# An antibody meets ADP-ribosyl-(dinitrogen reductase) hydrolase

Let us begin with a tyrosine. It sat on a loop of our target, ADP-ribosyl-(dinitrogen reductase) hydrolase from Betaproteobacteria, with a lysine and a phenylalanine of the starting antibody Fv resting against it. Every structure and outcome here was computed, and none was checked by experiment.

The target: MLLNNIVIVPEIRHKLETKHQVREIEVHQCFLNRDGPYVEDTEEEHATDSGYPTEWFVAETDKGRLLKVFFVYENGNVYVKSAFDANEKSIALYEQERDAAG

The starting antibody: VH: EVQLVQSGAEVKKPGSSVKVSCKASGGNSNINPLSWVRQAPGQGLEWMGGINPKFGLINYAQKFQGRVTITADESTSTAYMELSSLRSEDTAVYYCARKNFRKIGGRPTRDSWGQGTLVTVSS VL: NFMLTQPHSVSESPGKTVTISCTRSSGNVDDFSMYWYQQRPGSAPTTVIYRGNIRPSGVPDRFSGSIDSSSNSASLTISGLKTEDEADYYCQSHDIITFALVFGGGTKLTVL

In silico complex, binder last:
Amino acid sequence: MLLNNIVIVPEIRHKLETKHQVREIEVHQCFLNRDGPYVEDTEEEHATDSGYPTEWFVAETDKGRLLKVFFVYENGNVYVKSAFDANEKSIALYEQERDAAG
Amino acid sequence: EVQLVQSGAEVKKPGSSVKVSCKASGGNSNINPLSWVRQAPGQGLEWMGGINPKFGLINYAQKFQGRVTITADESTSTAYMELSSLRSEDTAVYYCARKNFRKIGGRPTRDSWGQGTLVTVSS
Amino acid sequence: NFMLTQPHSVSESPGKTVTISCTRSSGNVDDFSMYWYQQRPGSAPTTVIYRGNIRPSGVPDRFSGSIDSSSNSASLTISGLKTEDEADYYCQSHDIITFALVFGGGTKLTVL
Repeated sequence: MLLNNIVIVPEIRHKLETKHQVREIEVHQCFLNRDGPYVEDTEEEHATDSGYPTEWFVAETDKGRLLKVFFVYENGNVYVKSAFDANEKSIALYEQERDAAG
Repeated sequence: EVQLVQSGAEVKKPGSSVKVSCKASGGNSNINPLSWVRQAPGQGLEWMGGINPKFGLINYAQKFQGRVTITADESTSTAYMELSSLRSEDTAVYYCARKNFRKIGGRPTRDSWGQGTLVTVSS
Repeated sequence: NFMLTQPHSVSESPGKTVTISCTRSSGNVDDFSMYWYQQRPGSAPTTVIYRGNIRPSGVPDRFSGSIDSSSNSASLTISGLKTEDEADYYCQSHDIITFALVFGGGTKLTVL
């Protein structure tokens, strides 16, 4: 039985592959490799889509590619919204969040 | 640098339950997943399940589904594994383990493992 | 689901090089990273290889990991063998969907 059901719907999979060159397996690896908090995204446009908050984190794929991953946790499912290469600003912010959480 | 200290050895009768604790100190004890792994005498390592304390997400190995309960108490940085309906085949050393954090772009430290808890099931 | 298969035992002389294999039954070994653990008698396991080829802090550089796509296997190589390397070695990978840990059966290394 899966308690952490990661859902990547076809539209999102297509966006990840074509716009961001991110494979679905790389997103799963990032969830596995995450070593830090989930950070709530306070952008209004993300908050209005589902009624549940959008959250994000930065993690490495197994080959060391750094991705910023966005998701919504709803009723036991993790709905991936986006994933793309993390920039320096996002990495620095995430490290700050890790330091505060730990 | 996270240290995991487990509760002491136990001797149990068949049909009873055991609850093993795993207390974390140092590091990011409240945000990283923790796994339970057992090793019967002379046998290999066997994953039992894990917990992500941040979301309260729990995953159990199918073999133990229905008999194992994994919980965590964030206020004491302690995780628990309870195994019910014990049988002689459950005689094993039970380990808790968690990944240590790494700086993005840095080299990881070794994972933390508890010292192990011997559970002996005999009549 | 998948299985990881290791040789039951290997032996080699001090100063020599040993390679321990770990064959993955399904799924591409290039896509699913392999971890390696060392366990001495009476002790908890310790990680010697992280995500295919990364050595955690404190692990000597004579330990290395590699991948062979043609046989769908990973290997742990220990060069310059020392008697303290005598231990059981386990490979481990994740079921990427369930996050379950899957261990190989273990390999007993004897240093003679």

Numbering runs sequentially along each chain. Antibody residues carry VH or VL, and all others belong to the target.

Our tyrosine, Tyr38, faced CDR-H2, while nearby Asp35 met CDR-H1 and CDR-H3. VL covered the helix from Ile25 to Leu32 and an acidic patch at Glu60 and Asp62. Each mutant was built on the best design so far, which I call the incumbent.

## 1. VH Ile58Met/Asn59Leu/Lys99Leu with VL Phe99Val

VL Phe99, in CDR-L3, lay against Ile6, Phe31 and Leu32. VH Ile58 touched Leu3, while VH Asn59 and VH Lys99 only grazed the target.

Owing to these mutations, the predicted complex weakened greatly. No reliable pose emerged, so I can only suspect that valine was too small for the hydrophobic patch.

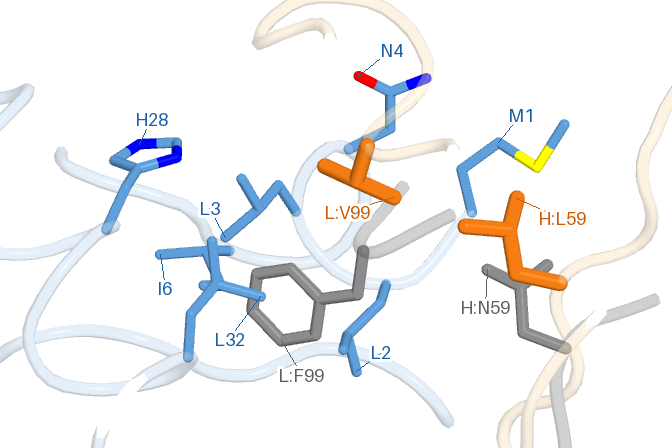
VL Phe99Val and VH Asn59Leu, with old side chains gray, new ones orange, and target residues including Leu3, Ile6 and Leu32 blue. Throughout, dashed lines are the polar contacts of just the one model drawn; the description keeps to bonds found in a majority of the models.

## 2. VH Ile31Asn/Lys99Pro/Phe101Val/Ile104Leu

In CDR-H1, VH Ile31 touched Gly36 and Ala101. In CDR-H3, VH Lys99 skimmed Leu32 and Asn33, VH Phe101 met Asp35, and VH Ile104 met Glu95.

In our computational screen, this set was predicted to strengthen binding, and it became the incumbent. VH Asn31 touched Tyr38 and hydrogen-bonded through its backbone to Arg34, while VH Leu104 reached Val58 and Leu66. VH Val101 stayed against Asp35, and VH Pro99 made no lasting contact. Polar bonding and hydrophobic packing may both have helped.

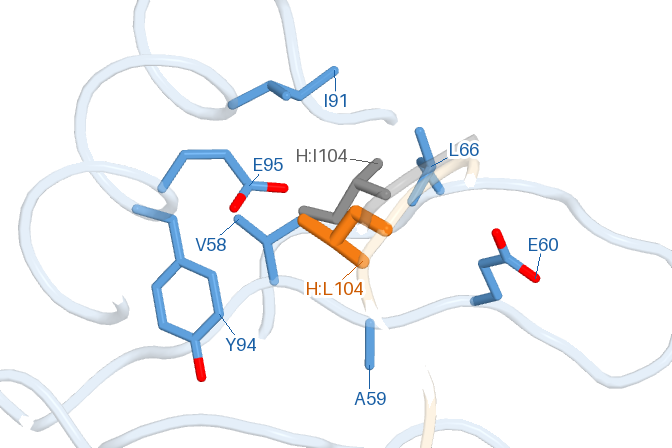
VH Ile104Leu near Val58, Leu66 and Glu95.

## 3. VH Pro33Ile

This CDR-H1 proline only brushed Arg34.

Carrying isoleucine, the binder improved on the incumbent in predicted binding and replaced it. The new residue had no steady target partner, although VL Phe99 traded Ile6 for Leu3. Perhaps removing proline's backbone constraint let the loop settle.

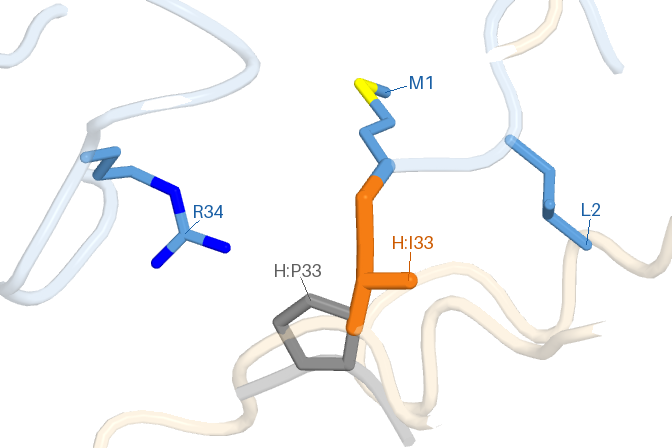
VH Pro33Ile with Met1, Leu2 and Arg34.

## 4. VH Val101Tyr/Gly105Ala with VL Thr98Glu

VH Val101 rested on Asn33 and Asp35. VH Gly105 grazed Glu95, and VL Thr98 the target's N-terminus.

With these mutations, the modelled complex weakened. VH Tyr101 lay against Arg98 instead, and the VH Ala105 backbone bonded to Glu60, which lost its salt bridge with VH Arg102. The added bulk may have rearranged CDR-H3.

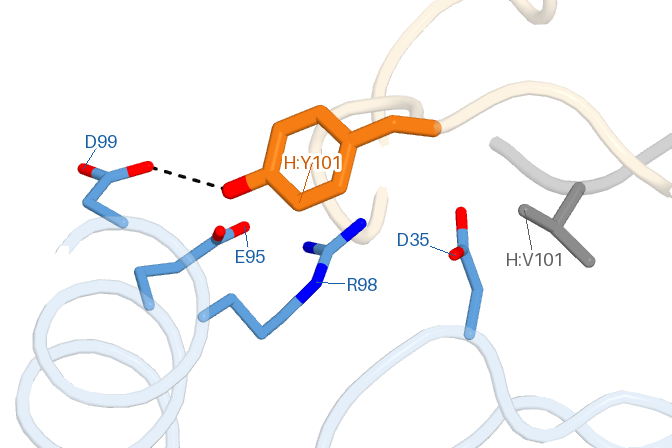
VH Val101Tyr near Asp35 and Arg98, with the old binder overlaid on the new pose.

## 5. VH Asn32Gln with VL Ser33Tyr/Thr98Ser/Phe99Val

VL Ser33 hydrogen-bonded to Asp62, and VL Phe99 covered Leu3, Phe31 and Leu32. The other two made only glancing contact.

The screen predicted much weaker binding. VH Gln32 bonded to Asp35 and VL Tyr33 to Glu60, but VL Val99 reached only Leu2 and Leu3. New hydrogen bonds apparently could not repay the lost packing on the helix.

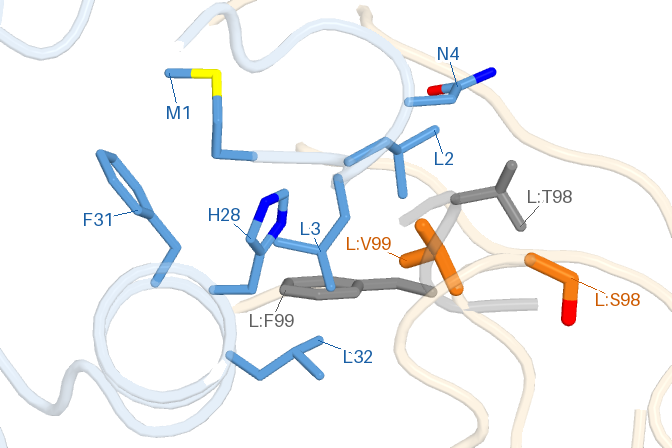
VL Thr98Ser/Phe99Val with Leu2, Leu3, Phe31 and Leu32.

## 6. VH Asn52Ile/Leu104Glu with VL Asp31Ser/His94Trp

VH Asn52 skimmed Tyr38, and VH Leu104 touched Val58, Leu66 and Glu95. VL Asp31 formed a salt bridge with Arg23, and VL His94 met Leu32.

Carrying these mutations, the binder fell behind the incumbent in predicted binding. VL Ser31 lost the salt bridge, and VH Glu104 lost its contacts, possibly repelled by Glu95. Either change in charge could have hurt, while the other two positions kept their partners.

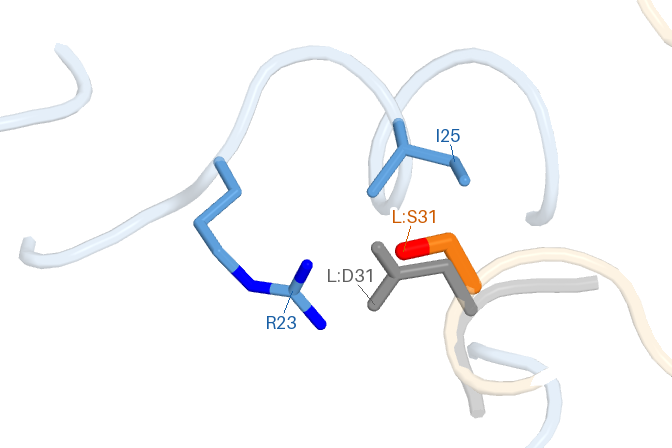
VL Asp31Ser beside Arg23 and Ile25.

## 7. VL Ser33Lys/His94Tyr/Phe99Ile

VL Ser33 bonded to Asp62, while VL His94 and VL Phe99 shared Leu32.

Owing to this trio, the computed complex weakened sharply. VL Tyr94 retained Leu32, but VL Lys33 scarcely reached Asp62, and VL Ile99 left the helix for Leu2 and Asn4. Both losses probably mattered. Notice that opposite charges did not guarantee a salt bridge.

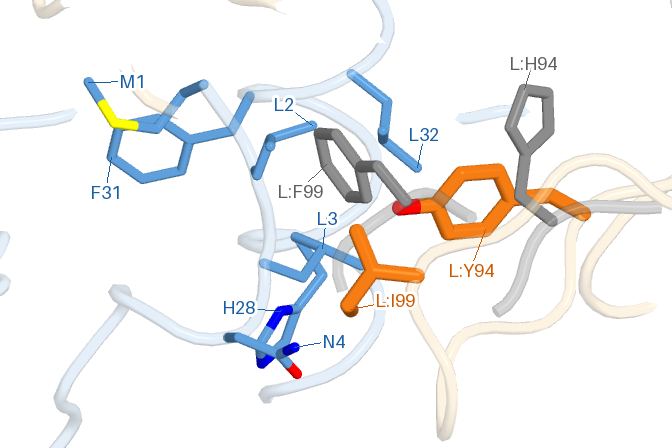
VL His94Tyr/Phe99Ile with Leu2, Asn4, Phe31 and Leu32.

## 8. VH Ser29Val

This CDR-H1 serine had no lasting contact with the target.

In our screen, valine was predicted to strengthen binding, giving a new incumbent. It found no partner either, yet VH Asn31 and VH Asn32 gained hydrogen bonds to the backbones of Gly36 and Arg34, respectively. The branched side chain may have shaped the loop to its neighbours' advantage.

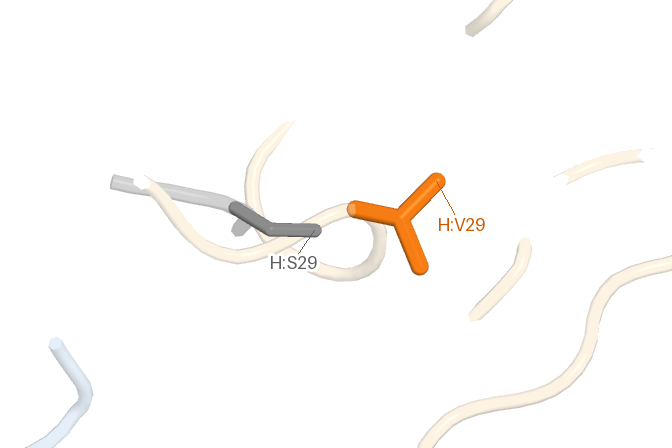
VH Ser29Val, with no target residue close enough to draw.

## 9. VH Leu57Asp/Pro99Leu with VL Phe99Met

VH Leu57 touched Leu3 and Asn4, and VH Pro99 grazed Leu32. VL Phe99 contacted all three, plus Phe31.

With these mutations, predicted binding was severely impaired relative to the incumbent. The pose shifted, VH Asp57 paired with Arg34, and CDR-H1 lost backbone bonds to that arginine. VL Met99 still reached Leu32 but not Phe31, and VH Leu99 had no stable partner. Competition for Arg34 may have compounded the loss of the ring.

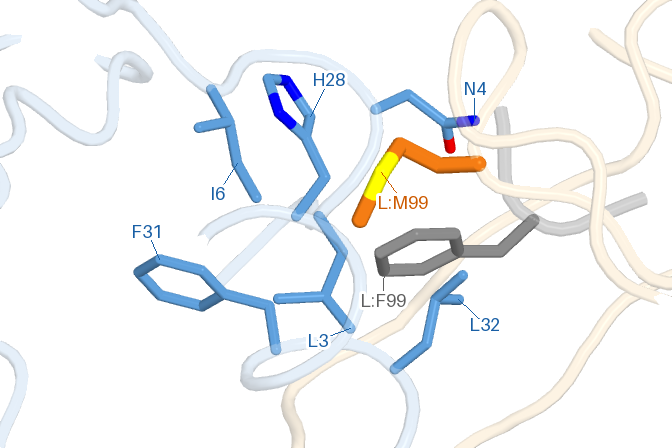
VL Phe99Met among Leu3, Ile6, Phe31 and Leu32.

## 10. VH Asn30Arg

The backbone of VH Asn30 hydrogen-bonded to Arg34.

Owing to this one mutation, the predicted complex weakened. VH Arg30 held no contact, and its neighbours lost bonds to Arg34, Gly36 and Ala101. A long, positive side chain near Arg34 plausibly unsettled CDR-H1.

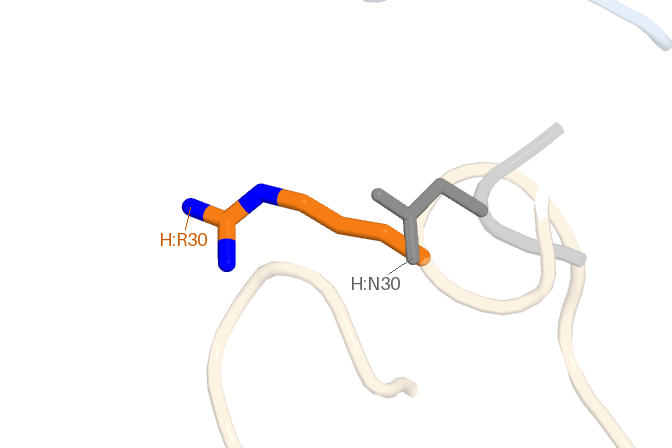
VH Asn30Arg, with no target residue within drawing range.

## 11. VH Gly27Arg/Phe55Tyr/Arg107Pro with VL Arg51Ser

VH Gly27 brushed Gly102, and VH Phe55 nestled among Tyr38, Phe71 and Tyr73. VH Arg107 paired with Asp99, and VL Arg51 with Glu60.

The screen predicted weaker binding. VH Arg27 took over Asp99 as VH Pro107 lost contact. VH Tyr55 bonded to Glu55 but gave up Phe71, and VL Ser51 lost the Glu60 salt bridge. Those last two losses are plausible causes, though neither was isolated.

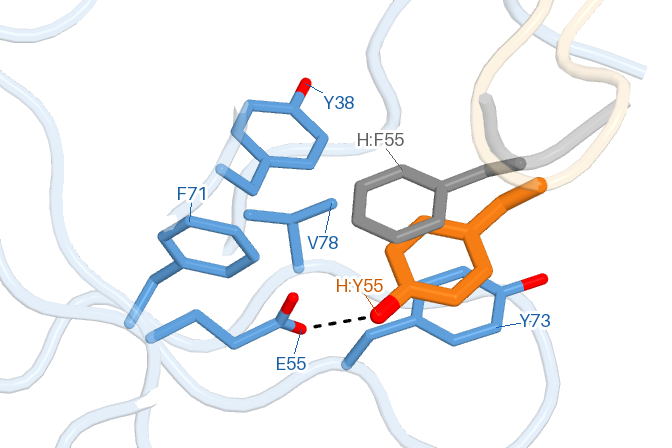
VH Phe55Tyr with Tyr38, Glu55, Phe71 and Tyr73.

## 12. VH Lys54Arg

This CDR-H2 lysine leaned on Tyr38.

Carrying arginine, the binder was essentially unchanged in predicted binding, so the incumbent stayed. Arginine leaned on the same ring, suggesting that either long side chain could supply the packing.

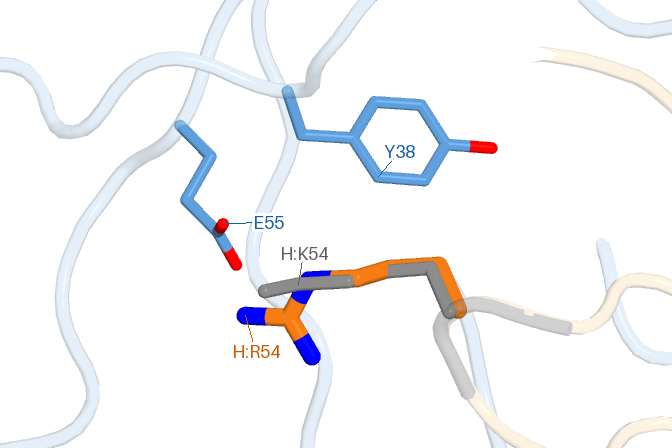
VH Lys54Arg beside Tyr38 and Glu55.

## 13. VH Asn52Glu/Ile58Thr/Leu104Gln

VH Asn52 now hydrogen-bonded to Asn4 and Tyr38, VH Ile58 skimmed the target's N-terminus, and VH Leu104 touched Glu95.

Owing to these mutations, the modelled complex strengthened, and this mutant became the incumbent. VH Glu52 formed a salt bridge with Arg34 while still bonding to Tyr38. VH Thr58 made backbone-to-backbone bonds with Met1 and Leu2, and neutral VH Gln104 lay against Ile91 and Glu95. Charge pairing and backbone pairing could both have contributed.

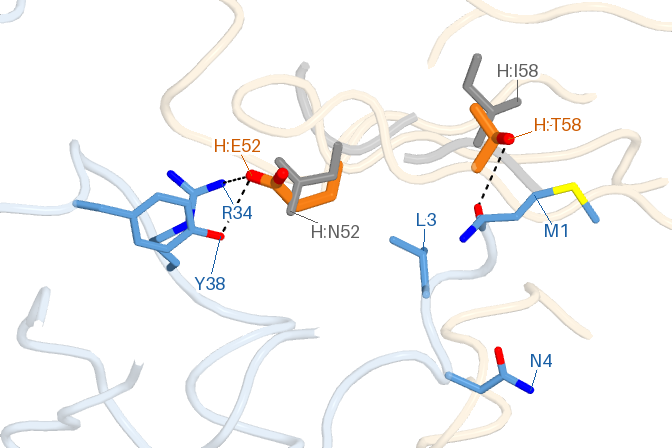
VH Asn52Glu/Ile58Thr with Met1, Arg34 and Tyr38.

## 14. VH Arg102Lys

By now, this CDR-H3 arginine only grazed Glu60.

In our screen, lysine was predicted to leave binding about the same, and it was not kept. It too only grazed Glu60, so there was probably little to gain or lose.

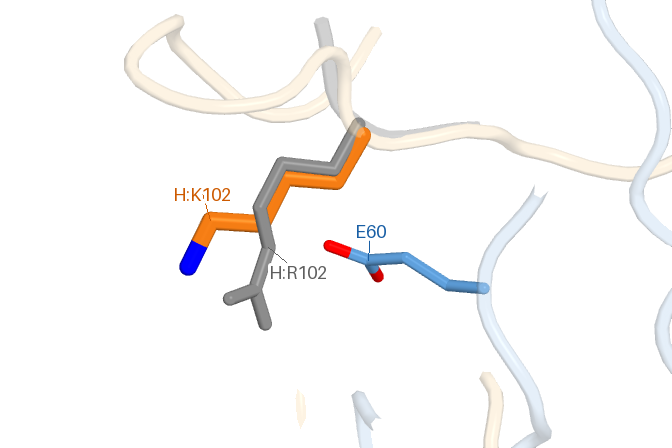
VH Arg102Lys near Glu60.

## 15. VH Asn30Tyr/Asn59Arg with VL Arg51Asn

VH Asn30 bonded to Arg34, and VH Asn59 touched Leu2. VL Arg51, in CDR-L2, paired with Glu60 while lying against Asn33 and Asp62.

Carrying these mutations, the binder was predicted to bind less well than the incumbent. VH Tyr30 kept the backbone bond, and VH Arg59 bonded to Leu2 and Asn5, but VL Asn51 reached only the Asp62 backbone. Losing the Glu60 salt bridge was again a likely cost.

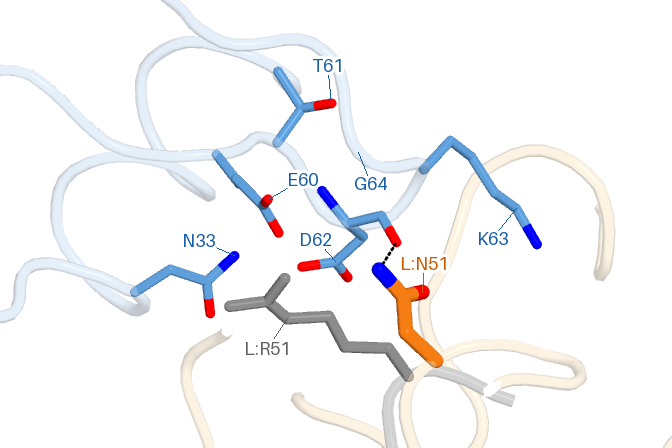
VL Arg51Asn with Asn33, Glu60 and Asp62.

## 16. VH Arg102His/Asp111Phe with VL Ile96Val

VH Arg102 brushed Glu60, VH Asp111 had no steady partner, and VL Ile96 covered Ile25, His28 and Gln29.

With these mutations, the predicted complex held about as before, and the incumbent remained. Neither new VH residue engaged the target, while VL Val96 touched Ile25 and Leu32, apparently preserving enough hydrophobic contact.

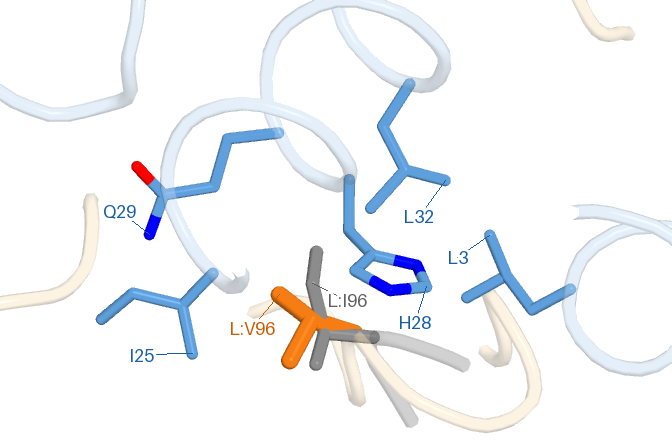
VL Ile96Val with Ile25, His28, Gln29 and Leu32.

## What this target wants

The best design was mutant 13, which also carried the surviving mutations from mutants 2, 3 and 8. Its predicted binding was far better than at the start, with a confidently modelled interface.

Its sequence: VH: EVQLVQSGAEVKKPGSSVKVSCKASGGNVNNNILSWVRQAPGQGLEWMGGIEPKFGLTNYAQKFQGRVTITADESTSTAYMELSSLRSEDTAVYYCARPNVRKQGGRPTRDSWGQGTLVTVSS VL: NFMLTQPHSVSESPGKTVTISCTRSSGNVDDFSMYWYQQRPGSAPTTVIYRGNIRPSGVPDRFSGSIDSSSNSASLTISGLKTEDEADYYCQSHDIITFALVFGGGTKLTVL

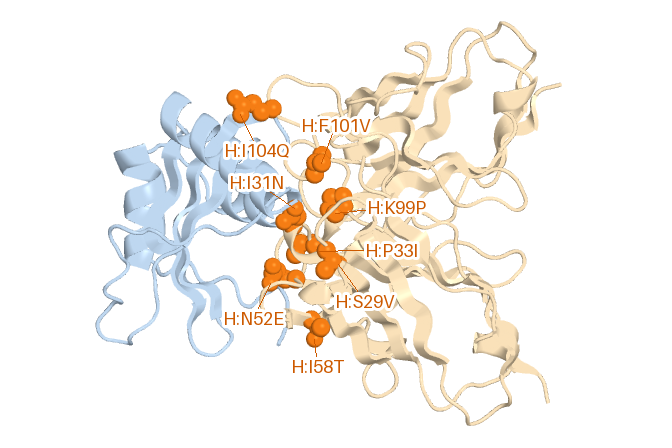
The final complex, with the target pale blue, the binder pale orange and side chains differing from the start as orange spheres.

So what did the predictions favor? First, hydrophobic cover: phenylalanine at VL 99 against Leu3, Ile6, His28, Phe31 and Leu32, with isoleucine or valine at VL 96. Every large setback included replacing that phenylalanine, although it was never changed alone. Another, at VH 55, fitted the aromatic cluster of Tyr38, Phe71 and Tyr73.

Second, they favored matched charges: VH Glu52 with Arg34, VL Asp31 with Arg23, and VL Arg51 with Glu60, with small, polar VL Ser33 at Asp62. That evidence also came from combined mutations.

Third, they favored hydrogen bonding along the target's loops, from the asparagines at VH 30 to 32 to Arg34 through Gly36, and from the VH Thr58 backbone to the N-terminus. VH Val29 and VH Ile33 each helped without steady target contact, probably by shaping CDR-H1.

The predictions tolerated arginine at VH 54 and lysine at VH 102. They argued against arginine at VH 30 and, less directly, against acids at VH 57 or VH 104, tyrosine at VH 101, breaking the VL salt bridges, or giving up the ring at VL 99.